# Reading a Toxin Surface: Nanobody Changes at a Greasy, Charged Site

The target is a bacterial toxin of the RelE/ParE family, from type II toxin-antitoxin systems. The binder is a nanobody, a single antibody domain that reaches its target mainly through three loops, CDR1, CDR2 and CDR3. All structures and binding effects described here are computed; none has been measured in a laboratory.

Target sequence: MIKSFADKDTERIFHSIFIKKLSKEIQIVARRKLWLIDIAMKTSDLNVPPGNRLEQLKGKRKGQYSIRINDQWRICFIWNETKCIATEVRIIDYH

Starting nanobody sequence: QVQLVESGGGLVRPGGSLRLSCAASGSIFSLYIMGWYRQAPGKQRELVARINSGGSTYYADSVKGRFTISRDNAKNAVYLQMNSLKPEDTAVYYCNAARVSSGLLEYWGQGTQVTVSS

Structure prediction before any mutation:
């Protein structure tokens, strides 16, 4: 379940509000994956389908996870595995 | 396939109570996460309450202690008991069913109006 967003654009996409920064195609995919994060009941749900490429991040982002939107964009979030709560959810450019 | 029909909305005075019902039909109801969302005019749809297949619940801070979500898997139904209603609870209330399987499955009802006014 999502408890907080790190930026307003990510929150707008979750609520199906169009933003000009991203293509419509990317926003549709991003919204579905944000809803997946919101309804997940276990950590492995975040990797359904496997193309989500669920990743636990390292270094400065230690304690964060990401799932893939495409080759350029990912959704990054802090994840509590016991409560299945996501915080600081954001879409990032991941070149 | 899952179809959801909400009922029990209406007009009530502040401090009053309403009980919303959501009847589900189609596939195995017990496998779904059930939720109530609401949308006031000019505002975003927001989560009110959620109950998972195992019966664990979550409530938005604005409704904690006043609202109770429950489910009856034998009747394929989910309920929202709303007590101590306030004018700010005025909205269309939507039932939602969601499940992760080979992908994300989600279904929405048509909504039921709740109006809290003196």
């Amino acid at each position: 379940m999502i408890k907080s967003f790190a930026d307003k654009d990510t929150e707008r996409i979750f609520h199906s509000i169009f933003i000009k920064k991203l293509s419509k195609e990317i926003q549709i995919v991003a919204r579905r994956k944000l809803w997946l994060i919101d309804i997940a009941m276990k950590t492995s749900d975040l990797n359904v389908p496997p193309g989500n490429r669920l990743e636990q991040l390292k270094g400065k982002r230690k304690g964060q996870y990401s799932i893939r939107i495409n080759d350029q964009w990912r959704i990054c979030f802090i994840w509590n595995e016991t409560k299945c709560i996501a915080t600081e959810v954001r879409i990032i450019d991941y070149h | 396939q899952v179809q959801l029909v909400e009922s029990g909305g209406g007009l009530v005075r502040p401090g009053g109570s309403l009980r919303l019902s959501c009847a589900a039909s189609g596939s195995i109801f017990s496998l779904y996460i059930m939720g109530w969302y609401r949308q006031a005019p000019g505002k975003q749809r927001e989560l009110v309450a959620r109950i998972n297949s195992g019966g664990s619940t979550y409530y938005a801070d604005s409704v904690k202690g006043r609202f109770t979500i429950s489910r009856d898997n034998a009747k394929n139904a989910v309920y929202l008991q709303m007590n101590s209603l306030k004018p700010e609870d005025t909205a269309v209330y939507y039932c939602n069913a969601a499940r992760v399987s080979s992908g994300l499955l989600e279904y929405w009802g048509q909504g039921t109006q709740v109006t809290v006014s003196s």

Residues are numbered sequentially along each chain as shown, not by an antibody numbering scheme.

The site poses a mixed chemical problem. Greasy target side chains (Met1, Trp35, Leu36, Ile39, Met41, Val48) lie among charged ones (Lys3, Arg32, Asp38, Asp45, Lys83), and the strand at Cys84 and Ile85 offers backbone groups that can hydrogen-bond. A binder must cover the grease without stranding charge.

In the starting model, CDR3 supplies Ala98 against the target's Ile39, Val100 against Leu36, Asp45 and Val48, and Leu104 against Trp35 and Ile39. In CDR2, Arg50 forms a salt bridge with Asp38, Asn52 meets Met41, and Tyr58 covers Met1 and Lys3. Ile33 in CDR1 also rests on Met41. Each variant below is built on the best design so far, which at first is this starting nanobody.

## 1. Variant S102N

Ser102 sits in CDR3 and only grazes the target's Val48. What happens when this small side chain becomes a larger amide?

Prediction: the modelled interface deteriorates, and the best design so far is unchanged. The model finds no dependable placement for Asn102. Its extra size and polarity beside a greasy valine may be unwelcome, though so slight a contact explains little.

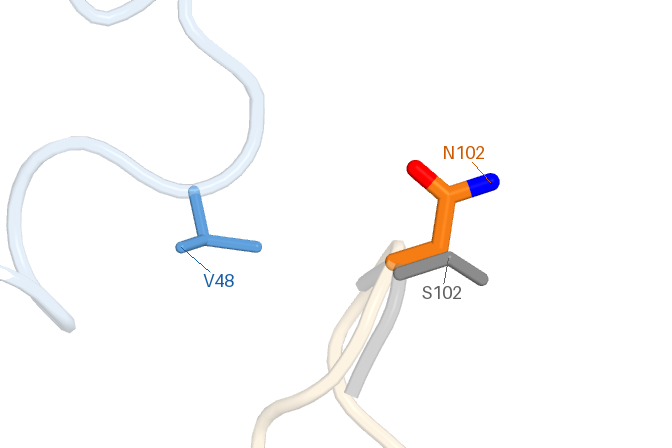
S102N laid onto the earlier design's pose, with the old side chain gray, the new one orange and the target's Val48 blue. These views use one predicted model apiece and draw its polar contacts as dashes; the text goes by what most predictions agree on, which may be fewer bonds.

## 2. Variant E106H

Glu106, late in CDR3, lightly touches the target's Arg31 and Trp35. Does swapping its acid for an aromatic ring matter?

Prediction: binding comes out about level, so the change is not kept. His106 now rests against Trp35. A plausible reading is that the added ring contact is offset by the loss of a negative charge near Arg31.

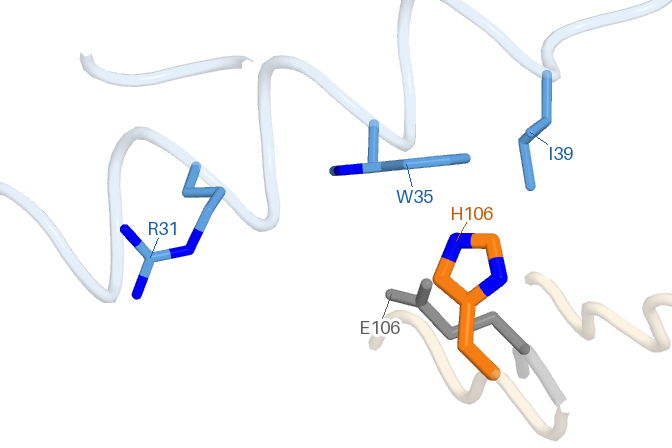
Close-up of E106H with the target's Arg31, Trp35 and Ile39.

## 3. Variant V100H

Val100 lies in CDR3 against the target's Leu36, Asp45 and Val48. Can a histidine take over this spot?

Prediction: the variant is less likely to bind, by the model, and Val100 stays. His100 has no reliable position. The likely reason is that histidine is larger and more polar than the valine that sat against Leu36 and Val48.

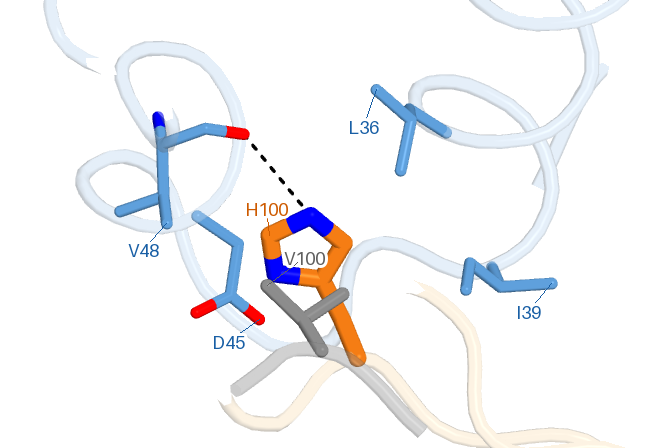
Close-up of V100H with the target's Leu36, Ile39, Asp45 and Val48.

## 4. Variant Y58W

Tyr58 in CDR2 covers the target's Met1 and Lys3. Would a bigger aromatic side chain serve as well?

Prediction: Y58W is predicted to bind more weakly, and the best design so far keeps its tyrosine. The model cannot place Trp58 with any certainty. Since the aromatic character is retained, tryptophan's greater bulk is a reasonable suspect.

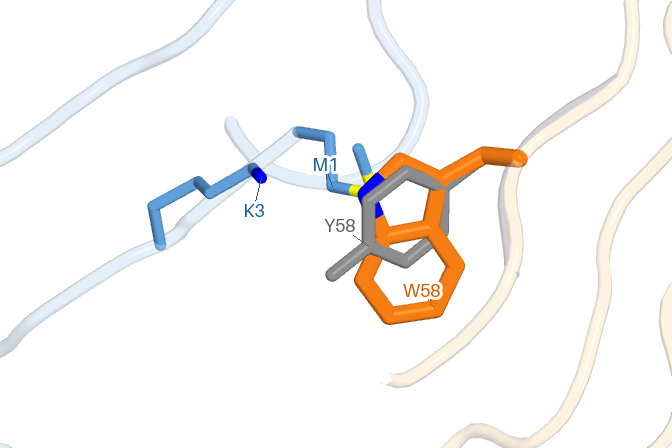
Y58W laid onto the earlier design's pose, with the target's Met1 and Lys3.

## 5. Variant E106D

Here is Glu106 again, with its light touch on the target's Arg31 and Trp35. What if the negative charge stays but the side chain gets shorter?

Prediction: the modelled interface neither gains nor loses appreciably, and Glu106 remains. Asp106 is not placed with confidence. The original contact was slight, which probably leaves little to lose.

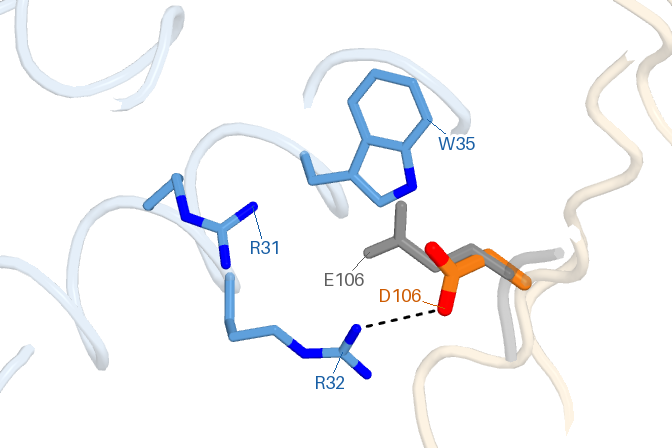
Close-up of E106D with the target's Arg31, Arg32 and Trp35.

## 6. Variant S102Y

Ser102 grazes the target's Val48 from CDR3. How does the site respond to a large aromatic side chain here?

Prediction: this change is predicted to diminish binding, so Ser102 is retained. Tyr102 gets no trustworthy pose. Like asparagine, tyrosine is bigger than serine, so limited room is a possible cause, but the contacts do not prove it.

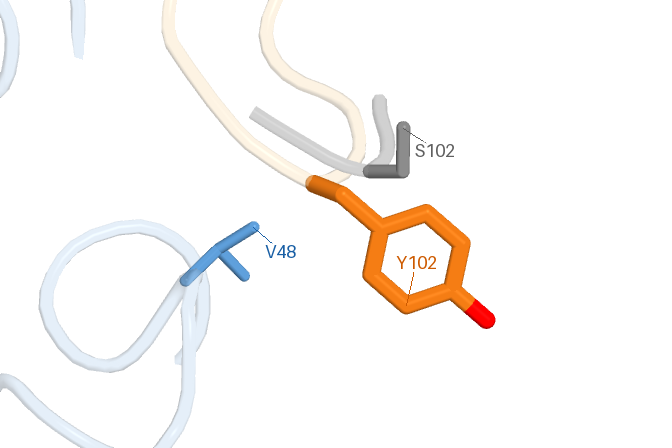
S102Y laid onto the earlier design's pose, with the target's Val48.

## 7. Variant S101Y

One position earlier in CDR3, Ser101 also has only a marginal contact with the target's Val48. Can it become tyrosine?

Prediction: the variant is expected to bind more weakly, and the best design so far does not change. The model leaves Tyr101 without a settled position. The jump in size may disturb the loop, an inference rather than something the contacts show.

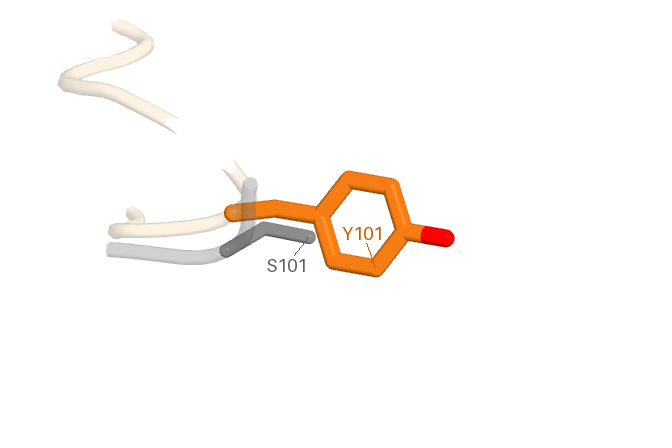
S101Y laid onto the earlier design's pose, with no target residue close enough to be drawn.

## 8. Variant I33V

Ile33 in CDR1 rests on the target's Met41. What follows from trimming it to valine, still greasy but slightly smaller?

Prediction: the modelled interface improves, and I33V is carried forward. The whole pose shifts. Val33 meets both Ile39 and Met41, Asn52 reaches Met1 and its side chain hydrogen-bonds to the backbone of Lys83, and the backbone of Thr57 bonds to Lys3. In exchange, Tyr37 leaves Trp35, Gln44 leaves His15, and Arg50 drops a hydrogen bond to the Asp38 backbone while keeping its salt bridge. The smaller side chain may permit this closer fit around CDR2.

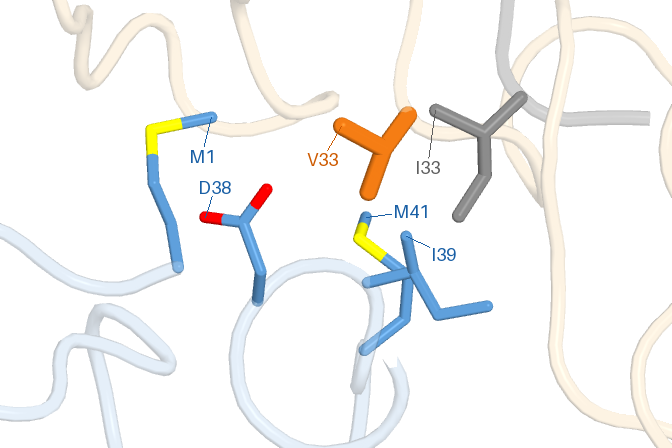
Close-up of I33V with the target's Met1, Asp38, Ile39 and Met41.

## 9. Variant R50L + G103L

Two changes arrive together. Arg50 in CDR2 holds the salt bridge with the target's Asp38, while Gly103 in CDR3 just brushes Val48. Can leucine replace both?

Prediction: the modelled interface deteriorates severely, and neither change is kept. Neither leucine has a confident placement. Leucine cannot pair with Asp38's charge, which may account for much of the loss, but this variant alone cannot divide the blame.

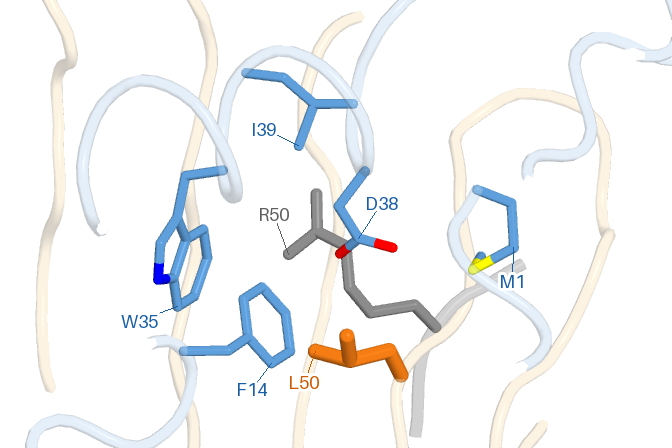
Close-up of R50L with the target's Met1, Phe14, Trp35, Asp38 and Ile39.

## 10. Variant V100H, on the shifted pose

With Val33 in place, Val100 touches the target's Ile39 as well as Leu36, Asp45 and Val48. Does histidine fare differently in this new setting?

Prediction: V100H is far less likely to bind, by the model, and valine stays. His100 again lacks a dependable position. The larger, more polar ring seems a poor stand-in for valine among these greasy neighbors.

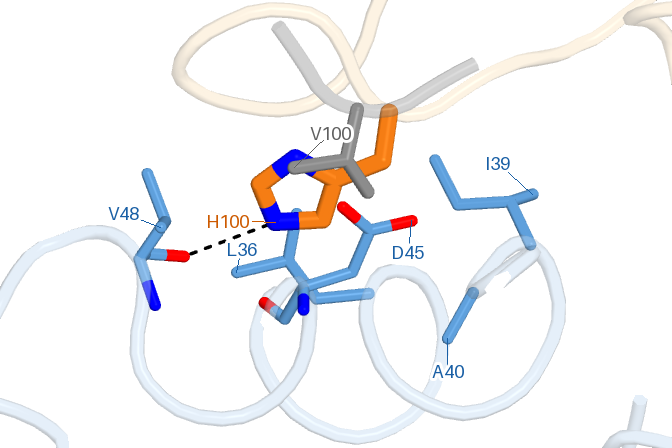
Close-up of V100H with the target's Leu36, Ile39, Ala40, Asp45 and Val48.

## 11. Variant S101T

Ser101 still makes only a passing contact with the target's Val48. What does one extra methyl group do?

Prediction: almost nothing. Binding is predicted to hold at about the same level, and the best design so far keeps serine. Thr101 grazes Val48 just as Ser101 did. So modest an increase in size appears tolerable here.

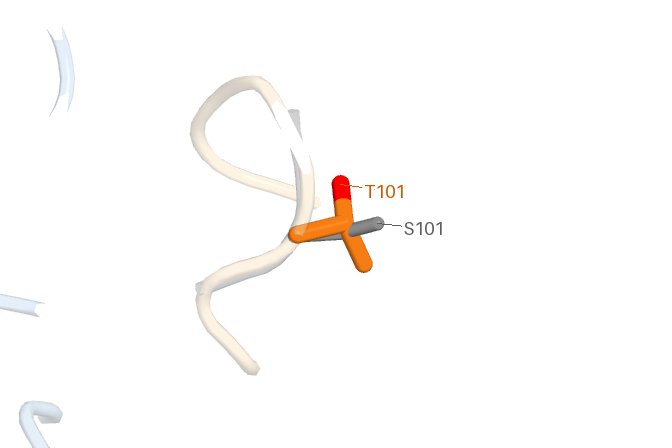
Close-up of S101T, with no target residue close enough to be drawn.

## 12. Variant V100L

Val100 sits against the target's Leu36, Ile39, Asp45 and Val48. Would leucine, equally greasy but longer, cover them too?

Prediction: the variant is predicted to bind much more weakly, and Val100 is kept. Leu100 finds no reliable pose. Because greasiness is preserved, the likelier problem is size: the space around valine may not admit a longer side chain.

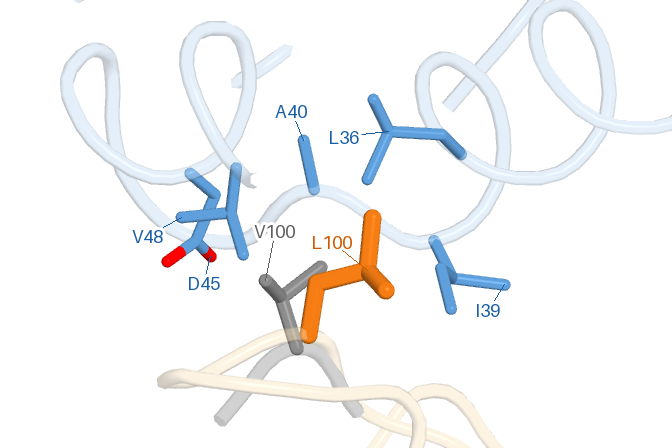
V100L laid onto the earlier design's pose, with the target's Leu36, Ile39, Ala40, Asp45 and Val48.

## 13. Variant G103S + L104G

These neighbors are both in CDR3. Gly103 skims the target's Val48, and Leu104 covers Trp35 and Leu36. What if the first gains a hydroxyl and the second loses its side chain?

Prediction: the pair is predicted to diminish binding sharply, so both original residues stay. Neither new residue is placed confidently. Glycine has no side chain to cover Trp35 and Leu36, a likely contributor, although the two changes are not tested apart here.

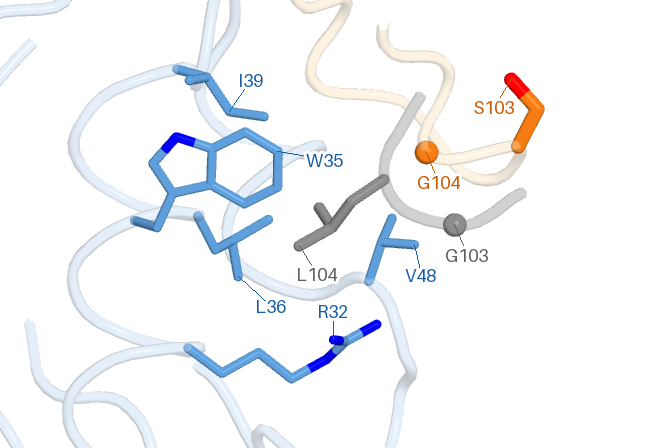
G103S + L104G laid onto the earlier design's pose, with the target's Arg32, Trp35, Leu36, Ile39 and Val48.

## 14. Variant G54V

Gly54 in CDR2 has no lasting contact with the target. What does a small greasy side chain do at this position?

Prediction: the variant is more likely to bind, by the model, and G54V joins I33V in the best design so far. Val54 lies against Met41 and Lys83. Nearby, Arg50 also reaches Met1, while the side chains of Asn52 and Ser56 hydrogen-bond to the backbones of Cys84 and Lys83, respectively. Valine probably helps by covering greasy surface that glycine left bare.

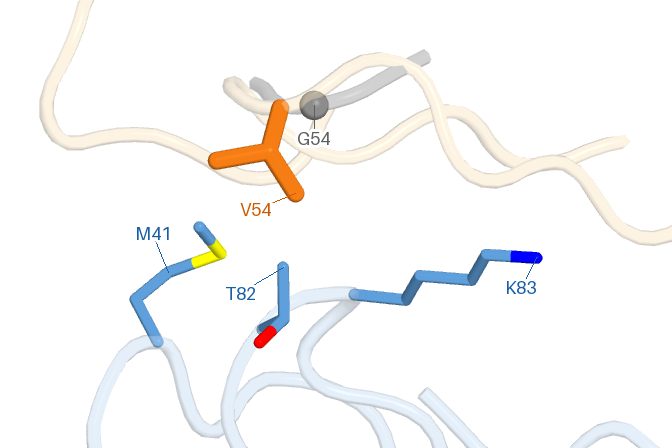
Close-up of G54V with the target's Met41, Thr82 and Lys83.

## 15. Variant Y58E

Tyr58 in CDR2 now rests on the target's Met1. Can a negatively charged side chain do its job?

Prediction: the modelled interface deteriorates greatly, and tyrosine remains. Glu58 comes near Asp38, and Asn52 loses its hydrogen bond to the Cys84 backbone. Two negative charges in proximity should repel, and glutamate also lacks the aromatic ring that covered Met1.

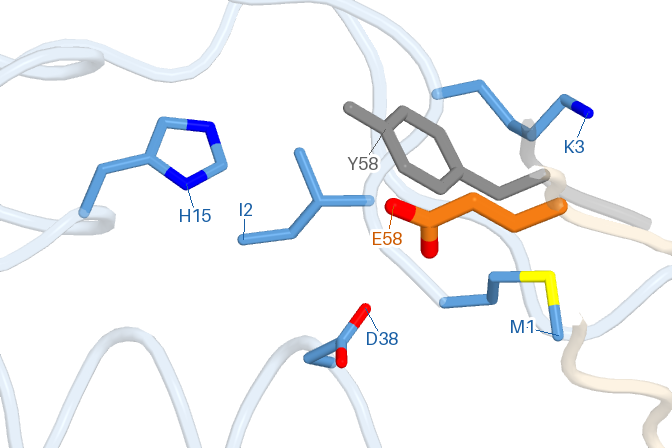
Close-up of Y58E with the target's Met1, Ile2, Lys3, His15 and Asp38.

## 16. Variant G103L

Gly103 in CDR3 has a faint contact with the target's Val48. What does leucine do here when it is the only change?

Prediction: the outlook is essentially unchanged, and glycine is retained. Leu103 touches Val48 as faintly as Gly103 did, which fits the flat result. This also makes R50L the stronger suspect in the earlier pair, though that pair was built on a different best design.

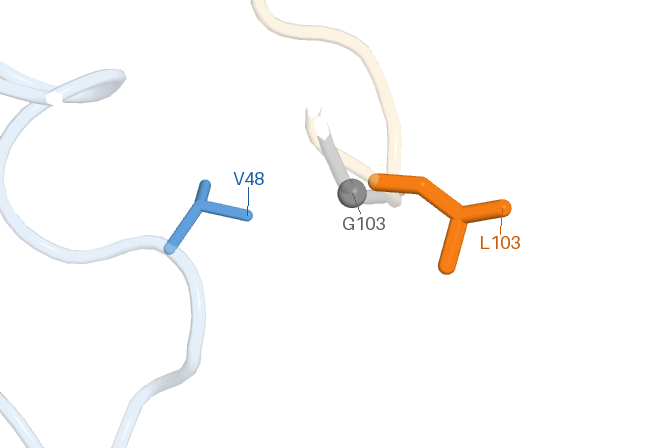
Close-up of G103L with the target's Val48.

## 17. Variant I28S + A98G

Ile28 in CDR1 has no steady contact with the target, whereas Ala98 in CDR3 rests on Trp35 and Ile39. What happens when both are cut down, one to serine and one to glycine?

Prediction: the pair is predicted to boost binding, and both changes are carried forward. Ser28 still has no lasting contact, and Gly98 merely skims Trp35 and Ile39. Elsewhere, Val54 gains Cys84 and Asn52 leaves Met1. These contacts do not clearly explain the improvement, nor can it be assigned to either change.

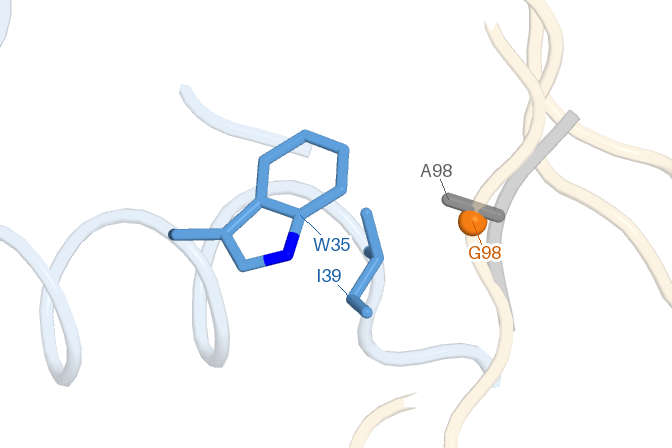
Close-up of A98G with the target's Trp35 and Ile39.

## 18. Variant S56T + S101N

Ser56 in CDR2 uses its side chain to hydrogen-bond to the backbone of the target's Lys83, and Ser101 in CDR3 grazes Val48. Can threonine and asparagine replace them?

Prediction: the variant is predicted to bind far more weakly, and both serines stay. Thr56 only brushes Met1, Lys3, Lys83 and Ile85, without the former hydrogen bond. Asn101 still grazes Val48. Asn52 regains Met1 but loses its bond to the Cys84 backbone, while Arg50 leaves Met1 and Val54 leaves Cys84. Lost polar contacts around CDR2 may matter most, but the two changes are not separated.

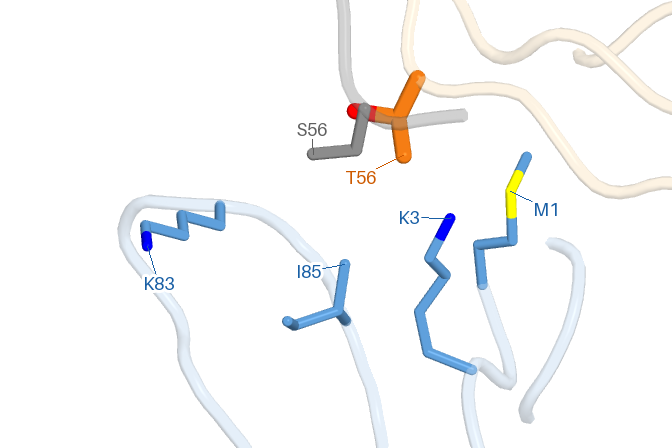
Close-up of S56T with the target's Met1, Lys3, Lys83 and Ile85.

## 19. Variant I51V

Ile51 in CDR2 lightly touches the target's Met1. Does a slightly smaller greasy side chain alter anything?

Prediction: no meaningful difference appears, and isoleucine is kept. Val51 makes the same light contact with Met1, consistent with so conservative a change.

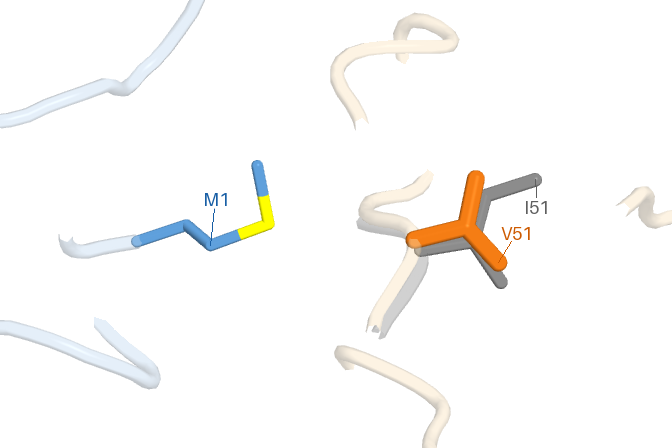
Close-up of I51V with the target's Met1.

## The final design

The overall best design carries I28S, I33V, G54V and A98G. It is predicted to bind far more tightly than the starting nanobody, and the model is confident about its interface.

Final nanobody sequence: QVQLVESGGGLVRPGGSLRLSCAASGSSFSLYVMGWYRQAPGKQRELVARINSVGSTYYADSVKGRFTISRDNAKNAVYLQMNSLKPEDTAVYYCNAGRVSSGLLEYWGQGTQVTVSS

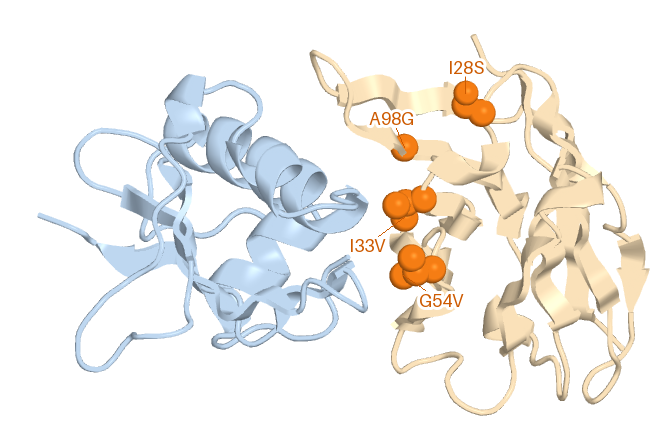
The whole final complex, with the target pale blue, the binder pale orange and the side chains that differ from the start shown as orange spheres.

## What this target wants from a binder

The predictions favor a CDR2 that combines charge, polarity and grease. Arg50 pairs with the target's Asp38, and its replacement by leucine came with a severe loss, though alongside G103L. Asn52 and Ser56 should stay polar, since their side chains hydrogen-bond to the backbone at Lys83 and, for Asn52, Cys84 as well. Asn52 was never changed, and Ser56 was changed only together with Ser101, so this advice rests mostly on the modelled contacts. Position 54 favors a small greasy side chain such as valine over Met41, Lys83 and Cys84. Position 58 favors tyrosine over Met1: bulkier tryptophan fares worse, and negatively charged glutamate far worse.

Beyond CDR2, the predictions favor valine at position 33, against Ile39 and Met41. They favor valine still more firmly at position 100, among Leu36, Ile39, Asp45 and Val48, where both histidine and the longer leucine fail. Leu104 probably matters as greasy cover, but it was removed only together with a change at Gly103. Small residues at 28 and 98 suit the model as a pair, for reasons the contacts leave open.

Other positions offer less leverage. Changes at Glu106, Ile51 and, taken alone, Gly103 make little difference. Ser101 accepts threonine but not tyrosine, and Ser102 accepts neither asparagine nor tyrosine. The predictions therefore favor avoiding bulk at 100, 101 and 102, negative charge near Asp38, and any trade that gives up CDR2's polar contacts with the target's backbone.